Substitutions in a nanobody against a Rhizobium DUF86 protein

The target was a DUF86 domain-containing protein from Rhizobium.

Target sequence: MSHGVITEIREARKVLLTLSIKDRELLVRRIVDEIHAVRNNDLSNGLFANSAGFDHLIAHTYDTIPSIARMDDENFGIVLDQFAELLNTVASILRGQPTVLH

Starting nanobody, numbered sequentially along the chain: QLQLVESGGGLVQAGGSLRLSCTASGSTDSMGWFRQGPGKEREFVAVIAKYTGITYYVDSVKGRFTISRDNAKNTLYLQMNSLKSEDTAVYYCAALKSSYDSDSLYWGKGTRVTVSS

Computed backbone of the complex, before any changes:
Amino acid sequence: MSHGVITEIREARKVLLTLSIKDRELLVRRIVDEIHAVRNNDLSNGLFANSAGFDHLIAHTYDTIPSIARMDDENFGIVLDQFAELLNTVASILRGQPTVLH
Amino acid sequence: QLQLVESGGGLVQAGGSLRLSCTASGSTDSMGWFRQGPGKEREFVAVIAKYTGITYYVDSVKGRFTISRDNAKNTLYLQMNSLKSEDTAVYYCAALKSSYDSDSLYWGKGTRVTVSS
Repeated sequence: MSHGVITEIREARKVLLTLSIKDRELLVRRIVDEIHAVRNNDLSNGLFANSAGFDHLIAHTYDTIPSIARMDDENFGIVLDQFAELLNTVASILRGQPTVLH
Repeated sequence: QLQLVESGGGLVQAGGSLRLSCTASGSTDSMGWFRQGPGKEREFVAVIAKYTGITYYVDSVKGRFTISRDNAKNTLYLQMNSLKSEDTAVYYCAALKSSYDSDSLYWGKGTRVTVSS
């Protein structure tokens, strides 16, 4: 669920100096797994259909997890903010649409 | 707190164009457009991210609508081309206050777009 991952990003962002490279790799993997799950669950609704940018981001992130985790603290924090923005944006789009009753 | 003011709505013939604007009272994260047509539920139209500039559009407007933003002016735009009668709706600006505030989606009052056939 995106809310849980966004909370995890927020908490990690507060304590960046305490995160080992391994901690960062695991966090980024959980983030991209959530982004990937959101993409897969959108298949029938079409909200992100034909989003080459979204699919490219997923593939590129999986390929570069070790590089992302080894960024300095400032740059890693920026990447976390971008992931939180993406997940929060998707969640907000879903909240902004009407919910089917029953 | 965060206030969003839309403008640019009006009456236009099918095939025509309109440009919507939305000015925010302060800085925002992602911004987007939703619309509600007569007798219909509100639907997503387009969104643009602040940091990456990545955009998403509902399929029915792809290739016809372009979302953009001017972060220095806190202003969001929607260029609507090749308008169709099904685009008739009240268009709402929406914004996130921050990257991490998933519970605070802010809304404008809307601007009416009417596409006559």

All structures and binding effects here were predicted by a model, and experiments might show something different.

The first variant combined V47T in the nanobody's framework with Y100F in CDR3. Val47 had rested against the target's Thr89 and Ile93. Tyr100 had lain between target helices, touching Ile9, Arg10, Asp81 and Ala84, with a hydrogen bond to Asp81 and a backbone hydrogen bond to Arg10. Predicted affinity fell sharply, and no reliable binding pose emerged. Either a polar group beside Ile93 or the missing tyrosine hydroxyl could have contributed. The starting design remained the template, the best design so far and the basis for the next variant.

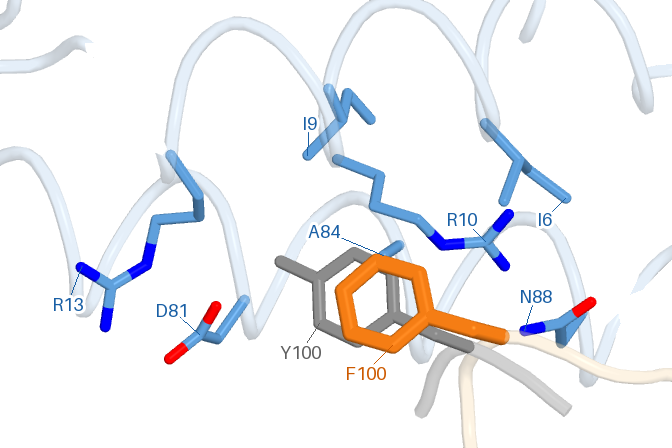
Y100F, with the old side chain in gray, the new one in orange, and target residues including Ile9, Arg10 and Asp81 in blue. The close-ups each come from a single predicted structure, whose polar contacts are dashed; only those that persist from model to model count as bonds in the text.

L96K replaced a CDR3 leucine that had leaned on the target's Asn88 and Ser92. This variant came out far behind in the prediction and could not be placed on the target with confidence. Although those target residues are polar, they offer no negative charge, so partly burying a lysine against them may have been costly.

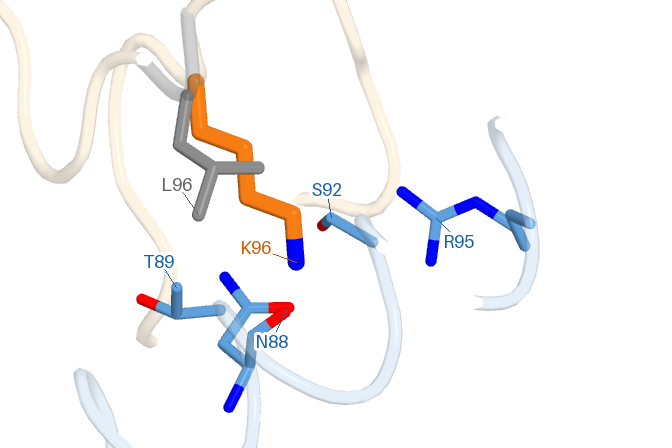
L96K laid onto the template's pose, near target Asn88, Thr89, Ser92 and Arg95.

Y56F removed the hydroxyl from a tyrosine just past CDR2, which had touched the target's Phe48, Phe54 and Leu86. Predicted affinity rose, and this variant became the template. The new ring contacted target Phe48, Leu86, Val90 and Ile93, while binder Thr52 gained a hydrogen bond to target Glu85. Such a hydrophobic patch probably suited a ring with no hydroxyl to pull away from water.

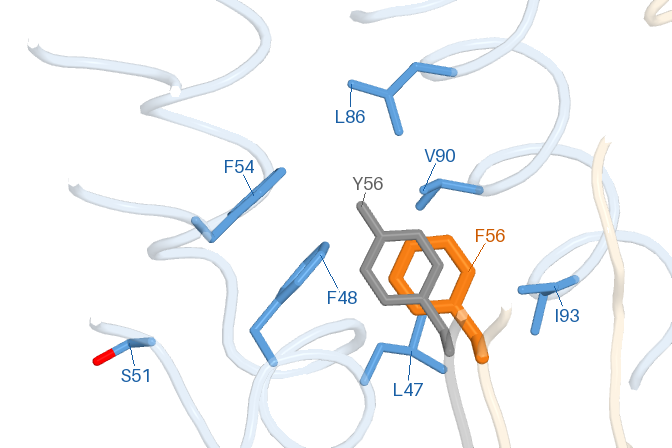
Y56F among target residues including Phe48, Phe54, Leu86, Val90 and Ile93.

Y100F was then tried alone, at the tyrosine that hydrogen-bonded to target Asp81. The result was a large fall in predicted affinity. Phenylalanine kept the same packing partners and the backbone bond to target Arg10, but could not bond to Asp81, which suggested that the hydroxyl mattered. Contacts also shifted around target Glu85, which lost its hydrogen bonds with binder Thr52 and gained others with binder Ser30.

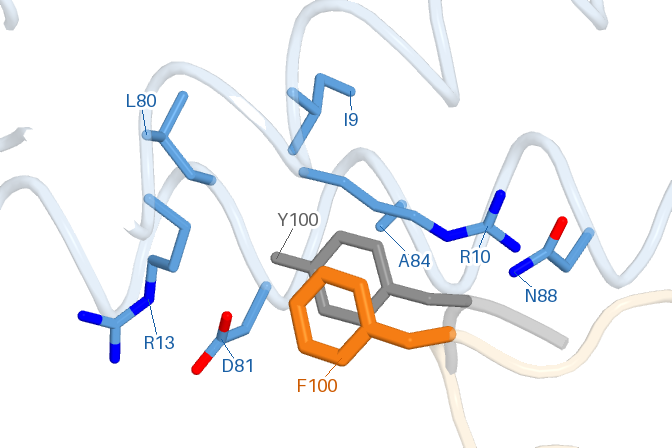
Y100F with target residues including Ile9, Arg10, Asp81 and Ala84.

K50N changed a CDR2 lysine whose contact with the target was a backbone hydrogen bond to Glu85. The variant came out behind in the prediction. Asparagine preserved that bond, but neighboring Ala49 lost its packing against target Glu85, and binder Thr52 lost its backbone bond to the same residue. A shift in the loop, or the removal of a positive charge near an acidic surface, may have been responsible.

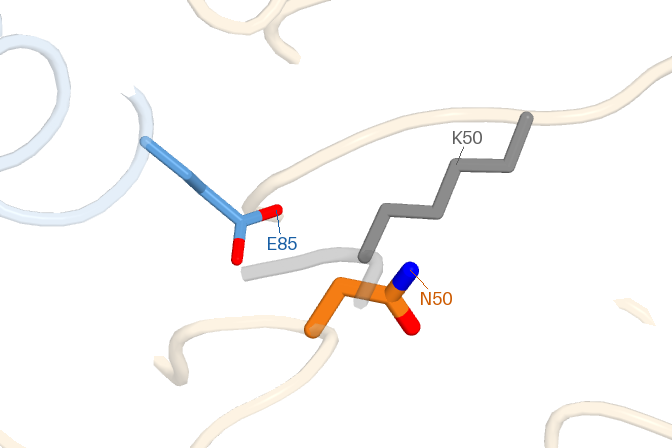
K50N beside target Glu85.

In CDR1, S30M replaced a serine that both touched and hydrogen-bonded to target Thr89. Predicted affinity fell steeply. Methionine still reached Thr89 but made no hydrogen bond. The binder's Asp29 also lost contact with target Glu85, and its Ser98 lost a backbone bond to target Asn88. The longer side chain probably crowded a site that suited a small hydroxyl-bearing residue.

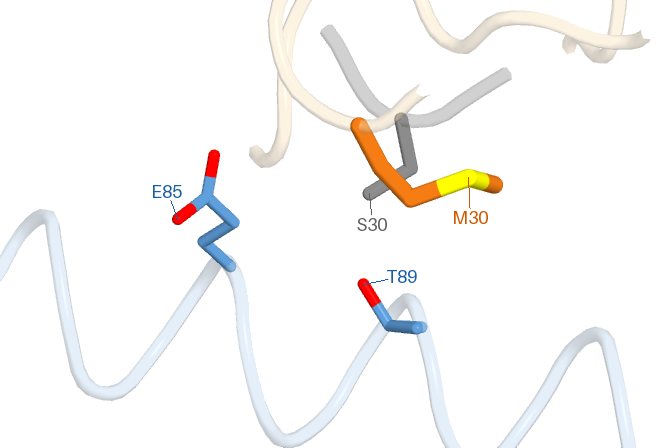
S30M next to target Glu85 and Thr89.

Y100M put a flexible side chain in place of the ring that spanned target Ile9, Arg10, Asp81 and Ala84. In the prediction it finished behind the template. Methionine held on to Arg10 and Ala84 but lost Ile9 and Asp81, consistent with a role for both the ring and its hydroxyl. The contacts did not explain why it cost less than phenylalanine had.

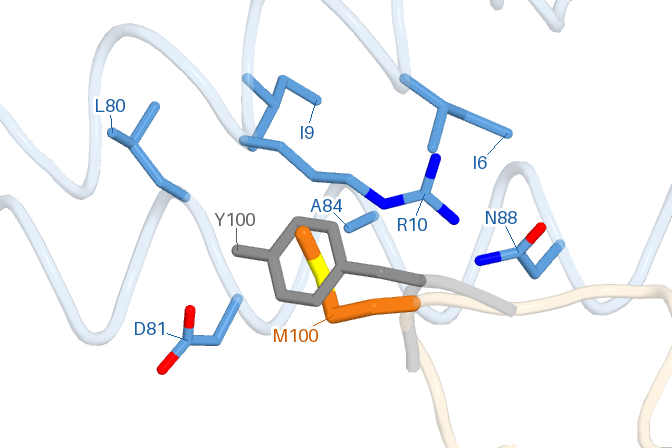
Y100M near target Ile9, Arg10, Asp81 and Ala84.

Y51K changed a CDR2 tyrosine that lay against target Glu85 and shared a backbone hydrogen bond with it. This variant came out ahead in the prediction and became the template, now carrying Y56F and Y51K. Lysine retained both interactions and also reached target Asp81. Elsewhere, binder Phe34 gained contact with target Gln97, and binder Ser102 gained a hydrogen bond to target Arg95. A positive side chain likely complemented the acidic Asp81 and Glu85, although no salt bridge was modelled.

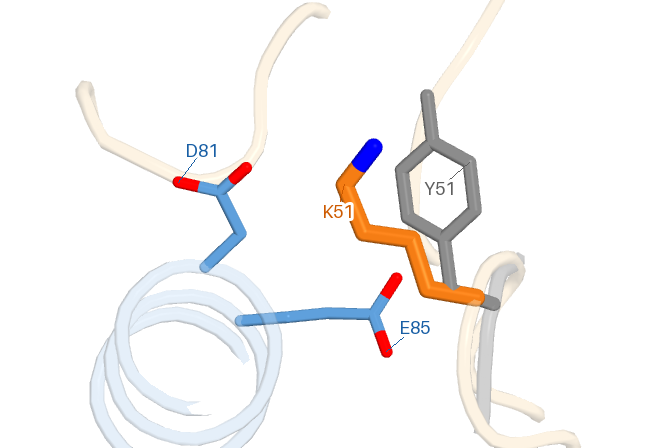
Y51K alongside target Asp81 and Glu85.

The next variant paired S30T in CDR1 with S98F in CDR3. Ser30 had hydrogen-bonded to target Thr89, and Ser98 had made a backbone bond to target Asn88. Predicted affinity fell a long way, and the model found no dependable pose. Both substitutions added bulk against the same target helix, so crowding was plausible, but neither could be blamed individually.

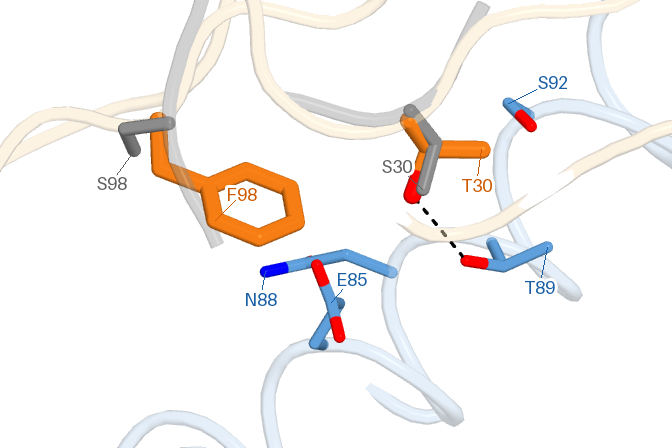
S30T and S98F with target Glu85, Asn88, Thr89 and Ser92.

F56M exchanged the ring that touched target Phe48, Phe54 and Leu86 in this template for methionine. Predicted affinity was essentially unchanged, and the template kept Phe56. Methionine contacted both target phenylalanines, though not Leu86. Hydrophobic character therefore seemed to matter more here than aromaticity.

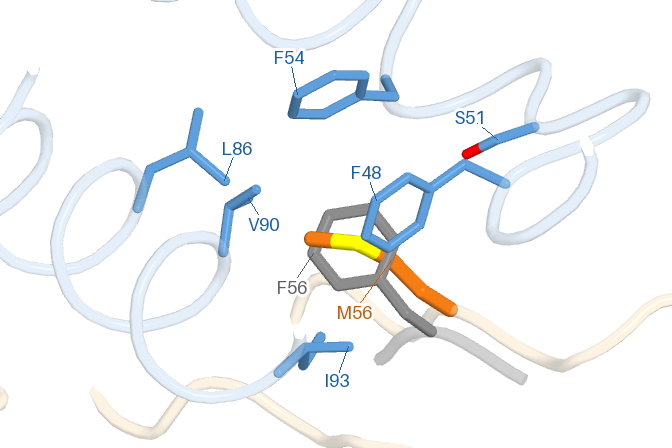
F56M among target residues including Phe48, Phe54 and Leu86.

S30K and F56Y were introduced together, altering the serine bonded to target Thr89 and the ring against target Phe48, Phe54 and Leu86. The pair came out far behind in the prediction, with no trustworthy pose to inspect. A long residue at position 30 and tyrosine at position 56 had each been less favorable before, so both may have contributed.

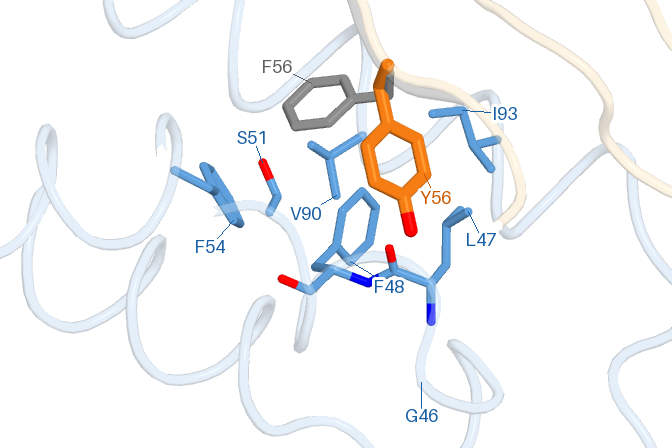
F56Y laid onto the template's pose, near target Leu47, Phe48, Phe54 and Ile93.

L96S shortened the CDR3 side chain that covered target Asn88 and Ser92. Predicted affinity fell. Serine formed a hydrogen bond to Asn88 but gave up the leucine's packing, and binder Lys51 lost contact with target Asp81. Together with L96K, this suggested that nonpolar bulk served the position better than a polar group, even one that found a partner.

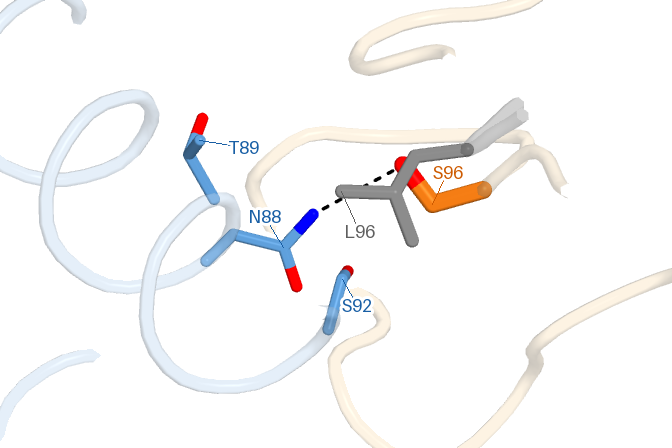
L96S facing target Asn88, Thr89 and Ser92.

S102N altered a CDR3 serine with side-chain and backbone hydrogen bonds to target Asn88 and Arg95. The prediction put it level with the template, so it was not carried forward. Asparagine kept the backbone bond to Arg95 and touched and hydrogen-bonded to target His3, while binder Asp101 picked up a backbone bond to Asn88. The new interactions apparently offset those lost.

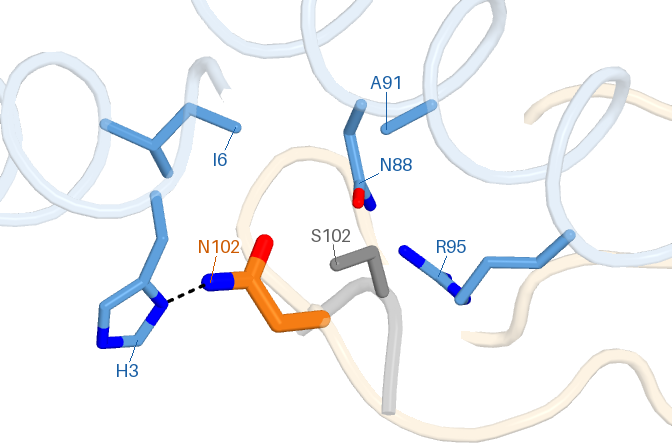
S102N with target residues including His3, Asn88 and Arg95.

Y100F was tried again on the template containing Lys51, where Tyr100 touched target Ile6, Ile9, Arg10, Asp81 and Ala84 and still hydrogen-bonded to Asp81. It came out behind in the prediction. Phenylalanine lost Ile6 and Asp81, and binder Ser102 lost some of its bonding to target Asn88 and Arg95. The penalty was milder than before, but it again pointed to the hydroxyl's bond with Asp81.

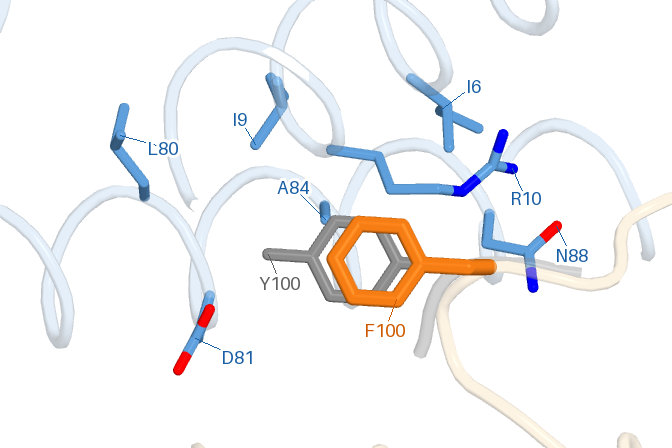
Y100F surrounded by target residues including Ile6, Ile9, Arg10 and Asp81.

S99N changed a CDR3 serine that sat against target Glu85 and made a backbone hydrogen bond to target Asn88. Predicted affinity fell sharply. Asparagine kept both interactions, so its own contacts did not explain the result. The cost may have been indirect, since binder Lys51 lost contact with target Asp81 and binder Ser102 lost some bonds to target Asn88 and Arg95.

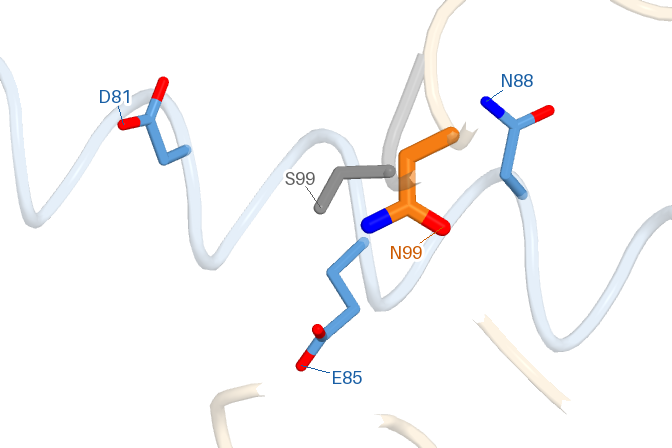
S99N near target Asp81, Glu85 and Asn88.

Toward the end of CDR3, L105T replaced a leucine resting on target Ser92. Predicted affinity held about steady, and the template kept leucine. Threonine hydrogen-bonded to Ser92 instead, while contacts around CDR2 were both gained and lost. Unlike position 96, this site seemed able to trade packing for a polar interaction.

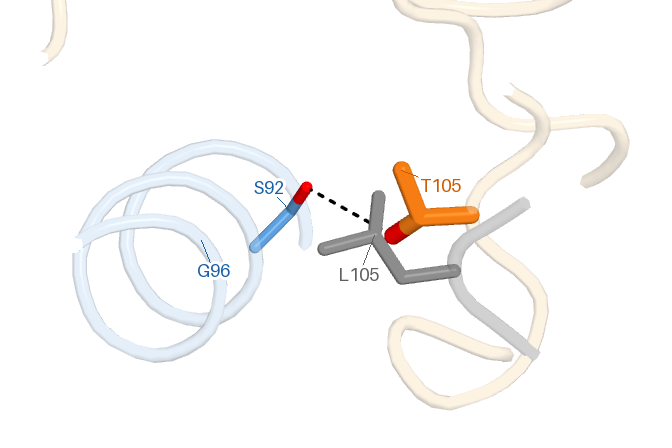
L105T beside target Ser92 and Gly96.

D101W placed tryptophan at a CDR3 aspartate that had only grazed target Arg10 and Asn88. The variant landed far behind in the prediction. Tryptophan found no consistent partner on the target, and the binder's Phe34, Lys51 and Ser102 all lost interactions. Aspartate may have supported the loop's shape or complemented the charge of Arg10, though the contacts established neither.

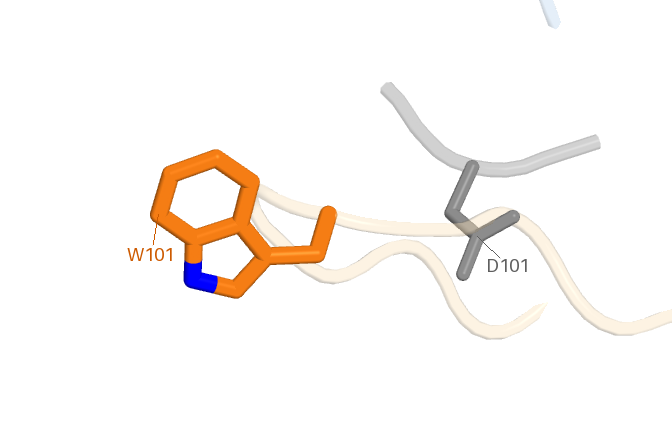
D101W with the template laid onto the variant's pose and no target residue close enough to draw.

Y100S removed the ring that lay among target Ile6, Ile9, Arg10, Asp81 and Ala84, leaving a hydroxyl on a short side chain. Predicted affinity fell heavily, and the complex could not be modelled with confidence. Serine was probably too short either to fill the space between the helices or to reach Asp81.

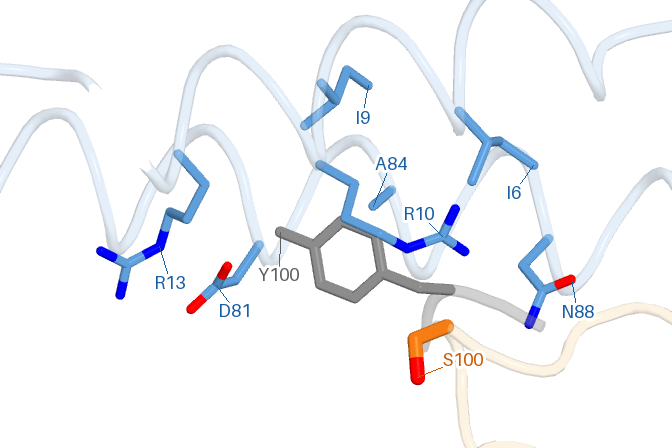
Y100S laid onto the template's pose, near target Ile9, Arg10, Asp81 and Ala84.

S99E and S104G were combined in CDR3. Ser99 had touched target Glu85 and made a backbone bond to target Asn88, whereas Ser104 had no persistent target contact. Predicted affinity rose, and the variant became the template. Glu99 kept the serine's interactions and added packing against target Ala84, despite lying near the like charge of target Asp81. Gly104 only brushed target Arg95. Backbone bonds to Asn88 were lost by binder Ser98 and Ser102 and gained by binder Asp101. The extra packing or glycine's backbone freedom may have helped, but neither substitution was tested alone.

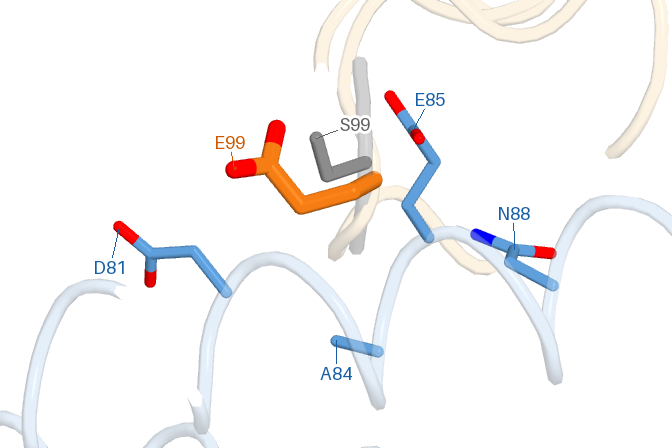
S99E with target Asp81, Ala84, Glu85 and Asn88.

That variant was the best design overall. It carried Y51K, Y56F, S99E and S104G, had a confidently modelled interface, and came out far ahead of the starting nanobody in the prediction.

Final sequence: QLQLVESGGGLVQAGGSLRLSCTASGSTDSMGWFRQGPGKEREFVAVIAKKTGITFYVDSVKGRFTISRDNAKNTLYLQMNSLKSEDTAVYYCAALKSEYDSDGLYWGKGTRVTVSS

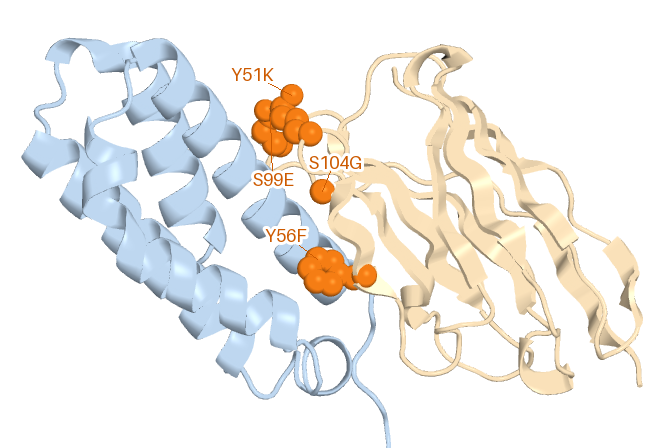
The final complex, with the target in pale blue, the binder in pale orange, and side chains that differ from the start as orange spheres.

Overall, the predictions favored a binder that covered the target helix running through Asp81, Glu85, Asn88, Thr89 and Ser92. They preferred tyrosine at binder position 100 to every replacement tried, probably because it both packed between helices and bonded to target Asp81. Position 56 did best with a hydrophobic side chain, phenylalanine or methionine, facing the patch around target Phe48. Lysine was favored over tyrosine at position 51 beside the target's acidic residues, as was lysine over asparagine at position 50. Small, hydrogen-bonding Ser30 and nonpolar Leu96 were also worth keeping in the binder.

Binder positions 102 and 105 tolerated alternative polar contacts, while Glu99 and Gly104 were supported only as a pair. The predictions argued against added bulk at binder position 30, lysine or serine at 96, asparagine at 99, tryptophan at 101, a ring hydroxyl at 56, and the loss of either the ring or the hydroxyl at 100.